# Side-chain replacements in a minibinder against a LysR family regulator

The target was a LysR family transcriptional regulator from an Alphaproteobacteria bacterium.

Target sequence: MAKPTLRIDLEGGGAIGPGKARLLELIRETGSLAAAARGLRMSYRRAWLLVNSLEQSFGLDMTRAQAGGRSGGRTELTEAGHAILATYRAAERACLRATAKPLAALDALVRSEPQRNQAGAKAAVVGLKSCAKRQKRVQSKTAATASDKT

Starting binder sequence: TEEEFLKLYIGAMKKDLKGLSEKELEKIIKEDIEEYKKSPEYKKDIEEFKKDPKKAKKIVKEFYKKKFPN

This is the structural model for those sequences.
Amino acid sequence: MAKPTLRIDLEGGGAIGPGKARLLELIRETGSLAAAARGLRMSYRRAWLLVNSLEQSFGLDMTRAQAGGRSGGRTELTEAGHAILATYRAAERACLRATAKPLAALDALVRSEPQRNQAGAKAAVVGLKSCAKRQKRVQSKTAATASDKT
Amino acid sequence: TEEEFLKLYIGAMKKDLKGLSEKELEKIIKEDIEEYKKSPEYKKDIEEFKKDPKKAKKIVKEFYKKKFPN
């Protein structure tokens, strides 16, 4: 099933995508960068580099140490970290909603050229454009014929 | 000197993973090191460490303390 991948490139360099967003979520949930890395099946070093990259991209700290008192220190998101994560997830949800129909049509095209009954046939042809930005022009035709090698 | 870098790396993970038994900690560290050594980051980090071991060791040590102090 087709799905978009949202990458937001920032002016001045850097980006945030699903991997960095998920890493922030796991840090929030686990209180540990190493535990978050384990949850993503990546090394601690890689997770550290991703957090550092976000901090360089935004010029803000994403995490802070909480004083350890009774159970040792914990890592938590800063206010900026929470805001950036929330903003990314809101943008992702909007993108998923906006692209749902075109991506379903894309699935129908990728599935097979010999498909005979197409659920929602009246809409399948319009998914050839970019991610839901507009779909005016070409209907269809191009991708269907190009893929048909006859 | 590769062993010196890994010693600092392991130290940072131990500070981040406080509250675990020695057995759990050893398992997590072992798995992380295996994953790290397979990665392109490992080769790059070792090359940087060889170029300037004093500066790299100091930066890594101070950064880990700052980011994950206890």

All structures and changes in binding described here were computed, and none was tested experimentally.

## Binder helices facing target Ala34 to Trp48

The first variant gave the binder methionine in place of Leu17, lysine in place of Glu31 and lysine in place of Tyr36. Leu17 had rested on target Ala34, Glu31 had formed a salt bridge with target Arg38, and Tyr36 had lain against target Arg45. Predicted binding was much weaker, and the starting design remained the parent sequence. No reliable complex emerged, possibly because the lysines brought positive charge toward the target's arginines.

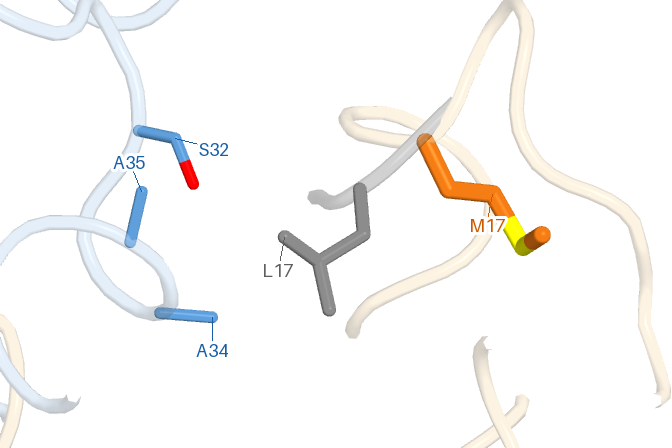
Methionine (orange) in place of Leu17 (gray), overlaid on the parent pose, with target Ser32, Ala34 and Ala35 (blue). The close-ups each come from a single predicted structure, whose polar contacts are dashed; the text goes by what most predictions agree on, which may be fewer bonds.

The next variant combined isoleucine in place of Ala12, glutamate in place of Ile59, phenylalanine in place of Val60 and arginine in place of Lys67. Ala12 had touched target Tyr44 and Lys67 had paired with target Glu55, while the others had no lasting contact. Predicted binding strengthened, and this became the parent sequence. Ile12 reached target Trp48 as well as Tyr44, Glu59 paired with target Arg45, and Phe60 covered target Arg45 and Trp48. Arg67 only grazed target Ala65 and Thr75. The added packing and charge pairing probably outweighed the lost salt bridge, although no replacement was isolated.

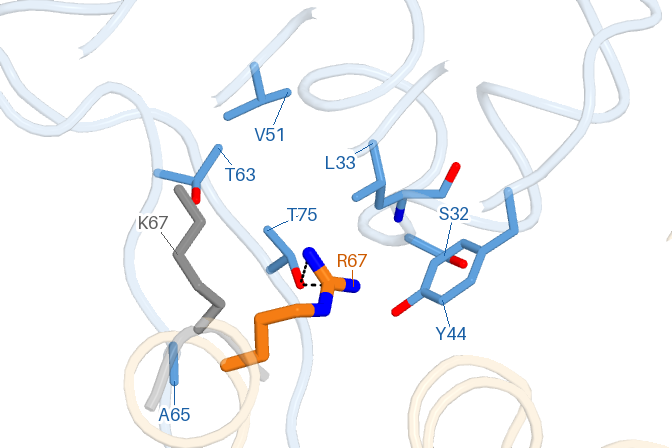
Arginine in place of Lys67, with target residues including Val51, Thr63, Ala65 and Thr75.

Glutamate in place of Ile28, histidine in place of Glu35, glutamine in place of Glu41 and tryptophan in place of Asp45 came next. On the target, Ile28 had contacted Arg38, Glu35 had met Met42 and Ser43, and Glu41 and Asp45 had paired with Arg46 and Arg45, respectively. Binding was predicted to be far weaker. The binder could not be placed with confidence, perhaps because Arg45 and Arg46 on the target had lost acidic partners.

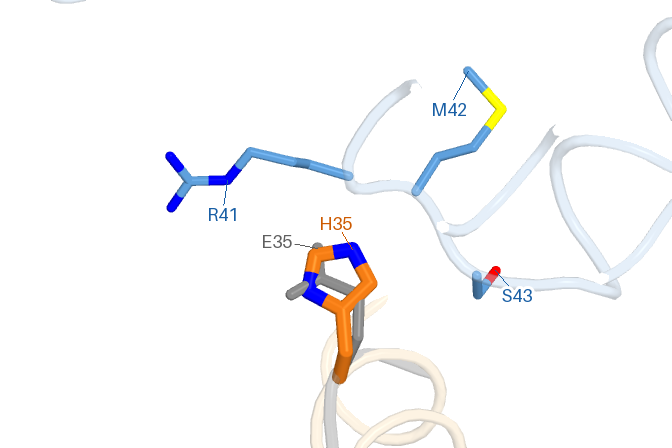
Histidine in place of Glu35, overlaid on the parent pose beside target Arg41, Met42 and Ser43.

Tyrosine in place of Asp45 was combined with methionine in place of Phe60. Both original residues had engaged target Arg45, and Phe60 had also touched target Trp48. The pair gave much weaker predicted binding and no dependable pose. Removing both a negative charge and an aromatic face from that arginine's surroundings was a plausible cause.

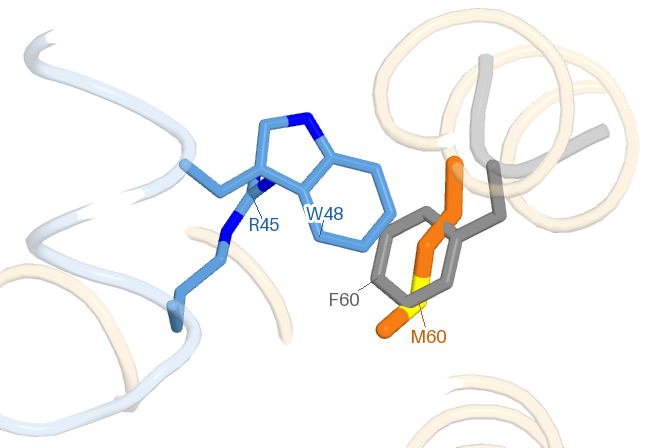
Methionine in place of Phe60, superimposed on the parent pose near target Arg45 and Trp48.

Another variant carried phenylalanine in place of Tyr9, glutamate in place of Ile28, leucine in place of Phe63 and glutamate in place of Arg67. Tyr9 had contacted target Tyr44 and Arg45, Ile28 target Arg38, and Phe63 target Leu33 and Trp48; Arg67 had skimmed target Ala65 and Thr75. Predicted binding weakened sharply, leaving the pose uncertain. Loss of the Tyr9 hydroxyl, which had hydrogen-bonded to the target's Arg45 backbone, may have contributed.

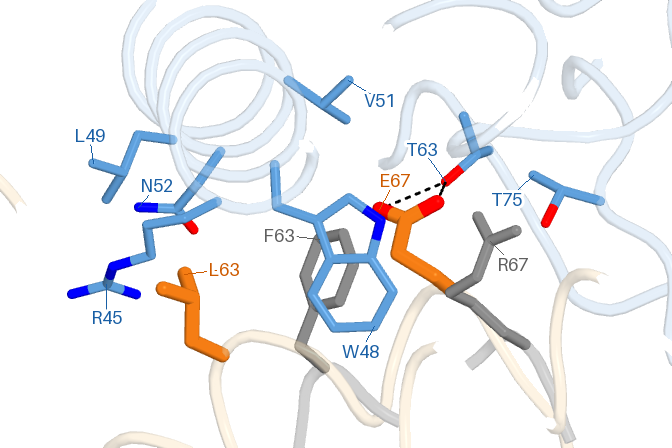
Glutamate in place of Arg67 and leucine in place of Phe63, near target Trp48, Asn52, Thr63 and Thr75.

## The binder's C-terminal end and contacts around target Tyr44

Leucine in place of Glu35 accompanied valine in place of Phe68. Glu35 had lain against target Met42 and Ser43, and Phe68 had brushed target Ala65. Predicted binding was stronger, so both replacements were carried forward. Leu35 kept the Met42 contact, while Val68 touched the target only lightly. Binder Arg67 gained a backbone hydrogen bond to target Thr75 and binder Pro69 settled on target Gly73 and Arg74, although binder Glu59 lost its salt bridge. A nonpolar partner for methionine and a better-seated tail could each have helped.

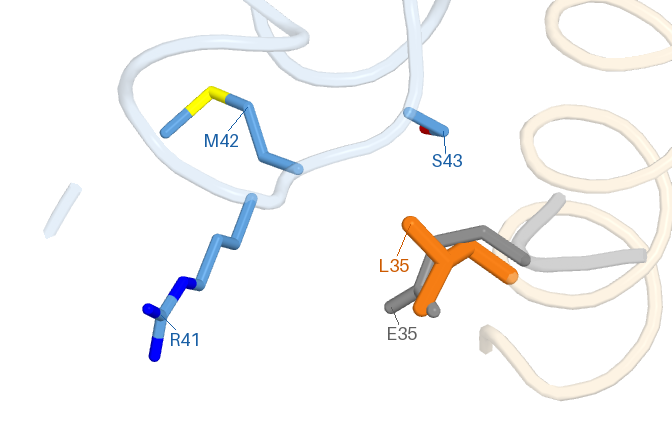
Leucine in place of Glu35, beside target Arg41, Met42 and Ser43.

The new parent sequence received glycine in place of Tyr9 and serine in place of Arg67. Tyr9 had lain on target Tyr44 and Arg45, and the Arg67 side chain had by then bonded to target Glu55 and Thr63. Much weaker predicted binding resulted. Gly9 made no stable contact, Ser67 kept only the backbone bond to target Thr75, and binder Asp16 let go of target Tyr44. The small residues apparently could not span the gaps.

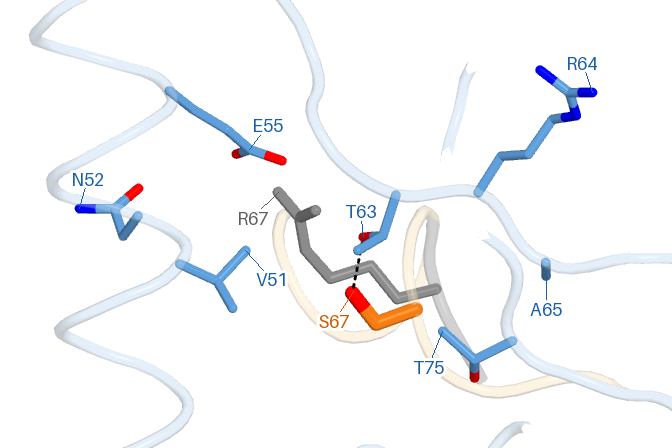
Serine in place of Arg67, with target residues including Glu55, Thr63 and Thr75.

Glycine in place of Asp32, valine in place of Phe63 and tryptophan in place of Arg67 were tried together. Asp32 had hydrogen-bonded to the target's Tyr44 backbone, Phe63 had touched target Leu33, Trp48 and Asn52, and Arg67 had held target Glu55, Thr63 and Thr75. Modeled binding was far weaker, with no trustworthy arrangement of the chains. Polar bonds and packing were probably disrupted together.

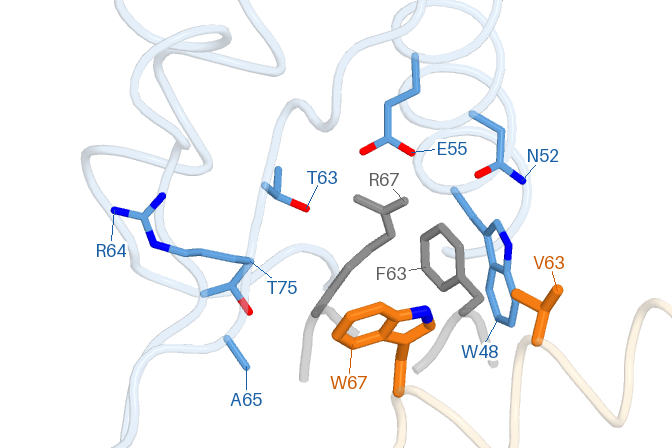
Tryptophan in place of Arg67 and valine in place of Phe63, overlaid on the parent pose near target Trp48, Glu55 and Thr63.

A further variant had glycine in place of Ser39, a loop residue without a regular target partner, and tyrosine in place of Phe63, which had contacted target Leu33, Trp48 and Asn52. Predicted binding was essentially unchanged, and the parent sequence was retained. Tyr63 still met target Leu33 and Trp48, suggesting that either ring could serve there.

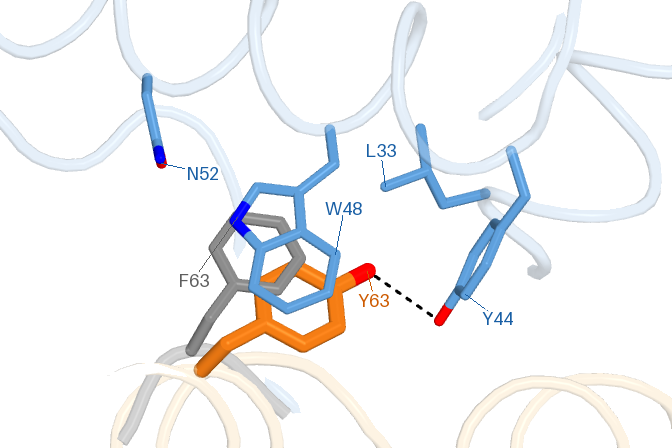
Tyrosine in place of Phe63, among target Leu33, Tyr44, Trp48 and Asn52.

Valine in place of Asp32 was joined by tyrosine in place of Lys66, histidine in place of Arg67 and serine in place of Val68. Asp32 had bonded to the target's Tyr44 backbone, Lys66 had paired with target Glu55 and Asp61, Arg67 had shared Glu55, and Val68 had made only glancing contacts. Predicted binding became much weaker. No convincing complex formed, plausibly because the backbone bond and the charges facing the target's acidic patch were removed.

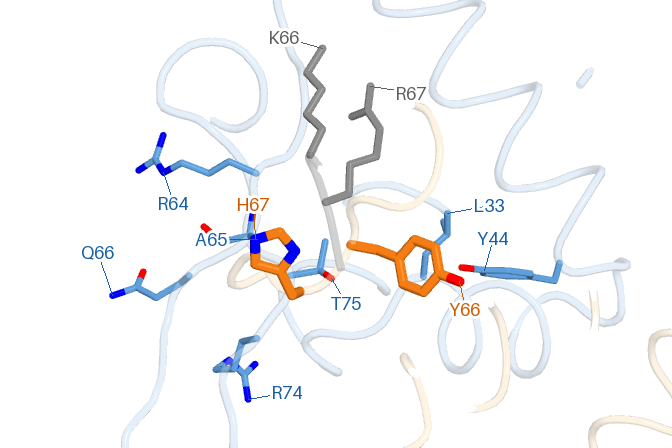
Tyrosine in place of Lys66 and histidine in place of Arg67, overlaid on the parent pose near target Arg64, Ala65 and Thr75.

Next came phenylalanine in place of Tyr9, histidine in place of Leu35, valine in place of Phe60 and leucine in place of Arg67. Their respective target partners had been Tyr44 and Arg45; Met42; Arg45 and Trp48; and Glu55, Thr63 and Thr75. The prediction was for far weaker binding. All four new residues still touched the target, but Phe9 lacked the hydrogen bond to the target's Arg45 backbone, and Leu67 merely rested on target Thr75. Packing seemed a poor substitute for those polar bonds.

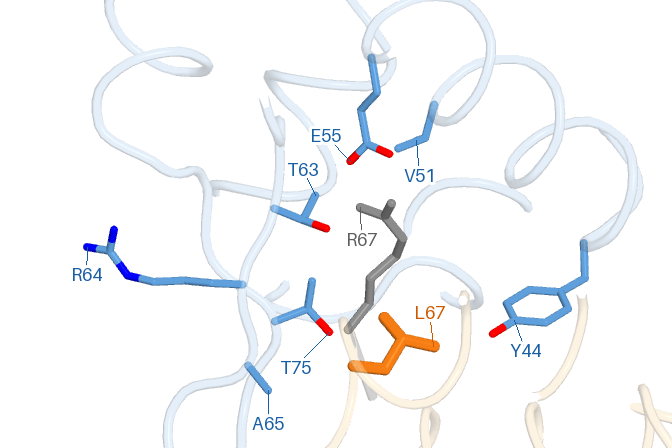
Leucine in place of Arg67, near target Glu55, Thr63, Ala65 and Thr75.

Proline in place of Tyr36 was paired with arginine in place of Val68. Tyr36 had leaned on target Arg45, and Val68 had grazed target Tyr44, Ala65 and Thr75. Predicted binding weakened greatly, and the binder's position was unresolved. Proline may have distorted the binder's second helix, though the bulky arginine could also have interfered.

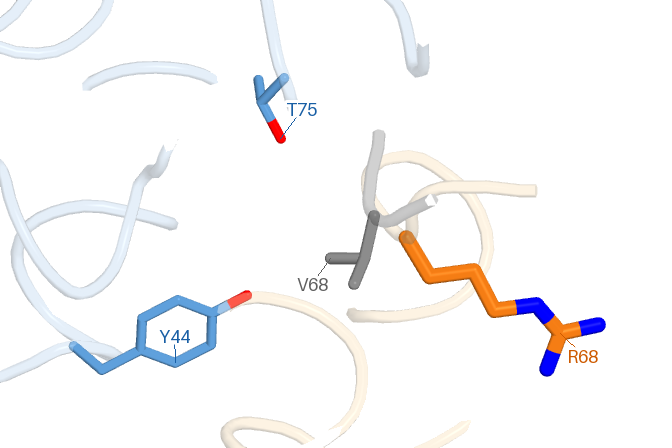
Arginine in place of Val68, with target Tyr44 and Thr75.

The following variant had valine in place of Tyr9, glycine in place of Asp45, tyrosine in place of Glu59 and valine in place of Phe63. Tyr9 and Asp45 had both engaged target Arg45, while Phe63 and, faintly, Glu59 had touched target Trp48. Computed binding was much weaker, without a credible pose. Stripping rings and acids from around those target residues was a likely reason.

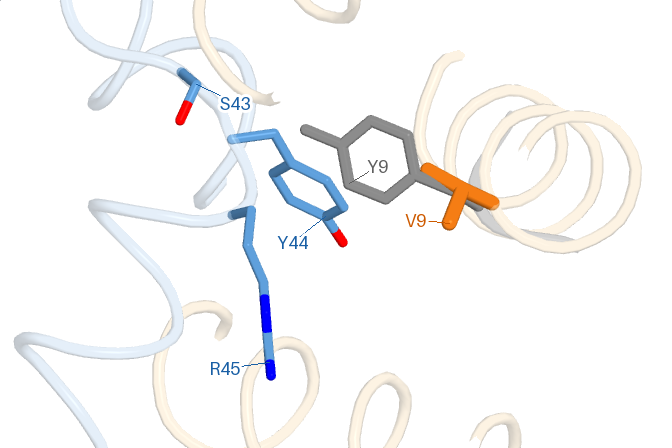
Valine in place of Tyr9, superimposed on the parent pose beside target Ser43, Tyr44 and Arg45.

## The target's aromatic pair and flanking arginines

Valine in place of Ile29, histidine in place of Phe63 and glutamate in place of Tyr64 were introduced together. Only Phe63 had made sustained contact, with target Leu33, Trp48 and Asn52. Stronger predicted binding made this variant the parent sequence. His63 stayed against target Trp48 and hydrogen-bonded to both it and target Tyr44, while binder Glu59 regained its salt bridge to target Arg45. A polar ring may suit the hydroxyl and indole groups of this aromatic pair, but the other replacements could have helped indirectly.

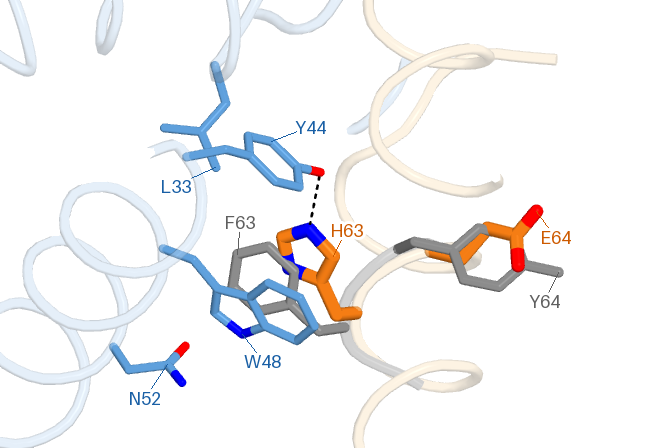
Histidine in place of Phe63 and glutamate in place of Tyr64, with target Leu33, Tyr44, Trp48 and Asn52.

Arginine in place of Met13 was tested with tryptophan in place of Glu59. Met13 had lain against target Tyr44, and Glu59 had paired with target Arg45. Predicted binding was far weaker. Arg13 still touched Tyr44, but Trp59 only skimmed target Arg45 and Trp48, and binder His63 lost its hydrogen bond to the latter. The lost polar bonds and added positive charge near a basic surface may both have mattered.

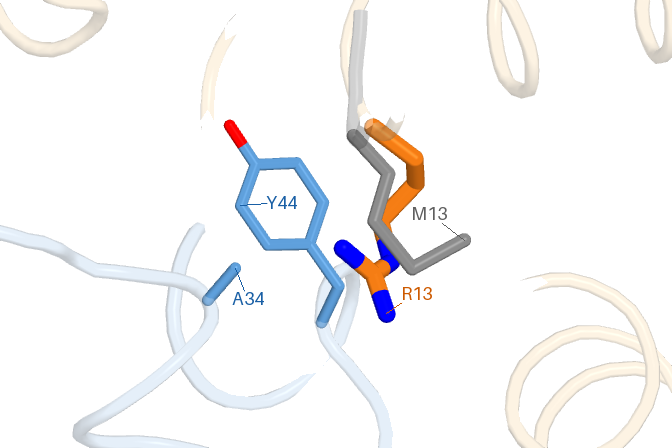
Arginine in place of Met13, beside target Ala34 and Tyr44.

Another combination was phenylalanine in place of Leu17, proline in place of Glu31, glutamine in place of Lys65 and tyrosine in place of Arg67. Leu17 had contacted target Ala34 and Ala35, Lys65 had brushed target Ala65, and Glu31 and Arg67 had formed salt bridges with target Arg38 and Glu55, respectively. This greatly weakened predicted binding. Phe17 kept its contacts and Tyr67 hydrogen-bonded to target Glu55, but Pro31 and Gln65 disengaged. The missing salt bridges and a proline within a helix were plausible causes.

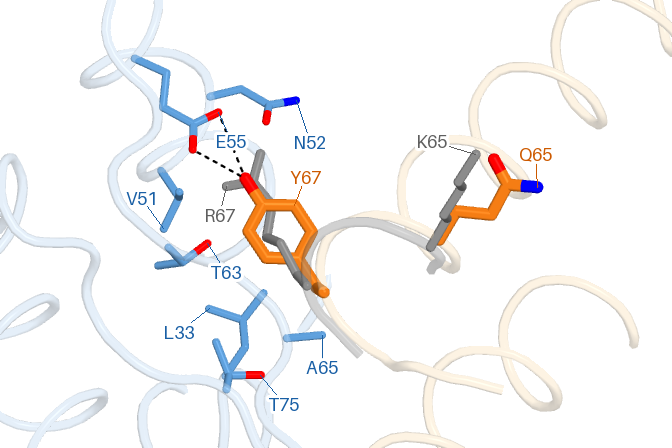
Tyrosine in place of Arg67 and glutamine in place of Lys65, near target Val51, Glu55, Thr63 and Ala65.

Glutamine in place of Met13 came with phenylalanine in place of Glu41 and glutamate in place of Asp45. Met13 had touched target Tyr44, Glu41 target Arg46 and Leu49, and Asp45 target Arg45. Binding was predicted to be much weaker, and no reliable pose was found. Position 45 kept its charge, so the cause may have been its longer reach, the acid lost at 41 or the added polarity at 13.

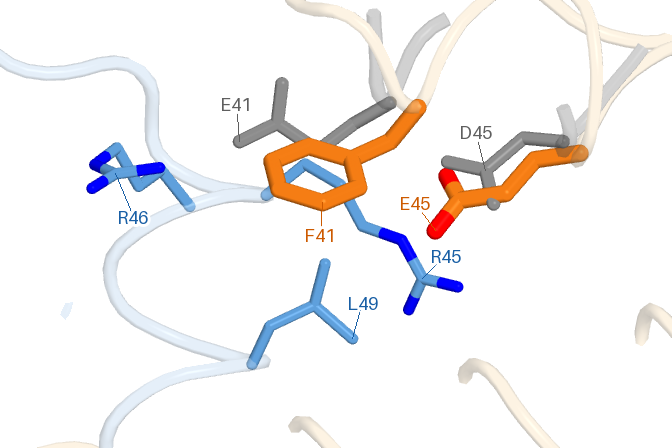
Phenylalanine in place of Glu41 and glutamate in place of Asp45, overlaid on the parent pose near target Arg45, Arg46 and Leu49.

## The interface as a whole

The best design carried Ile12, Val29, Leu35, Glu59, Phe60, His63, Glu64, Arg67 and Val68. Its predicted binding was far stronger than that of the starting design, and its interface was modeled with confidence.

Final binder sequence: TEEEFLKLYIGIMKKDLKGLSEKELEKIVKEDIELYKKSPEYKKDIEEFKKDPKKAKKEFKEHEKKRVPN

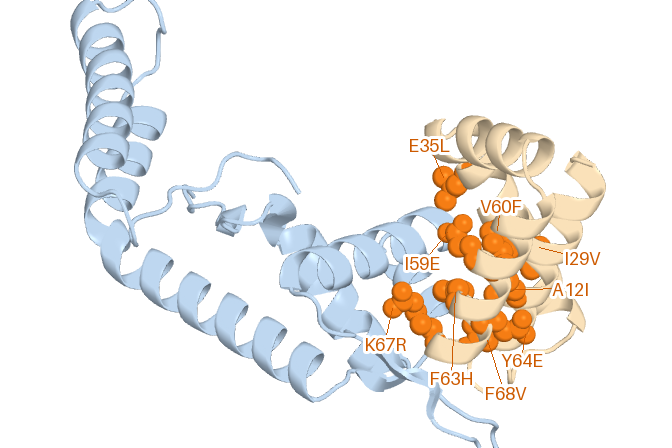
The final complex, with the target pale blue, the binder pale orange and side chains that differ from the start as orange spheres.

The predictions favored matching charges: binder Glu31 opposite target Arg38, Glu41 opposite target Arg46, and Asp45 and Glu59 opposite target Arg45. The target's acidic Glu55 and Asp61 were suited by long basic side chains, with binder Lys66 reaching both and Arg67 reaching Glu55.

Around target Tyr44 and Trp48, the models favored nonpolar packing from binder Ile12, Met13 and Phe60, together with rings able to hydrogen-bond at binder positions 9 and 63. Binder Asp16 and Asp32 bonded to the target's backbone, while Leu17, Ile28, Leu35, Tyr36 and Pro69 supplied further packing.

The predictions disfavored variants that removed the acids paired with target arginines, put proline in the binder's second helix, or replaced binder Tyr9, Asp32 or Arg67. Because every variant contained several replacements, these preferences at individual positions remained inferences.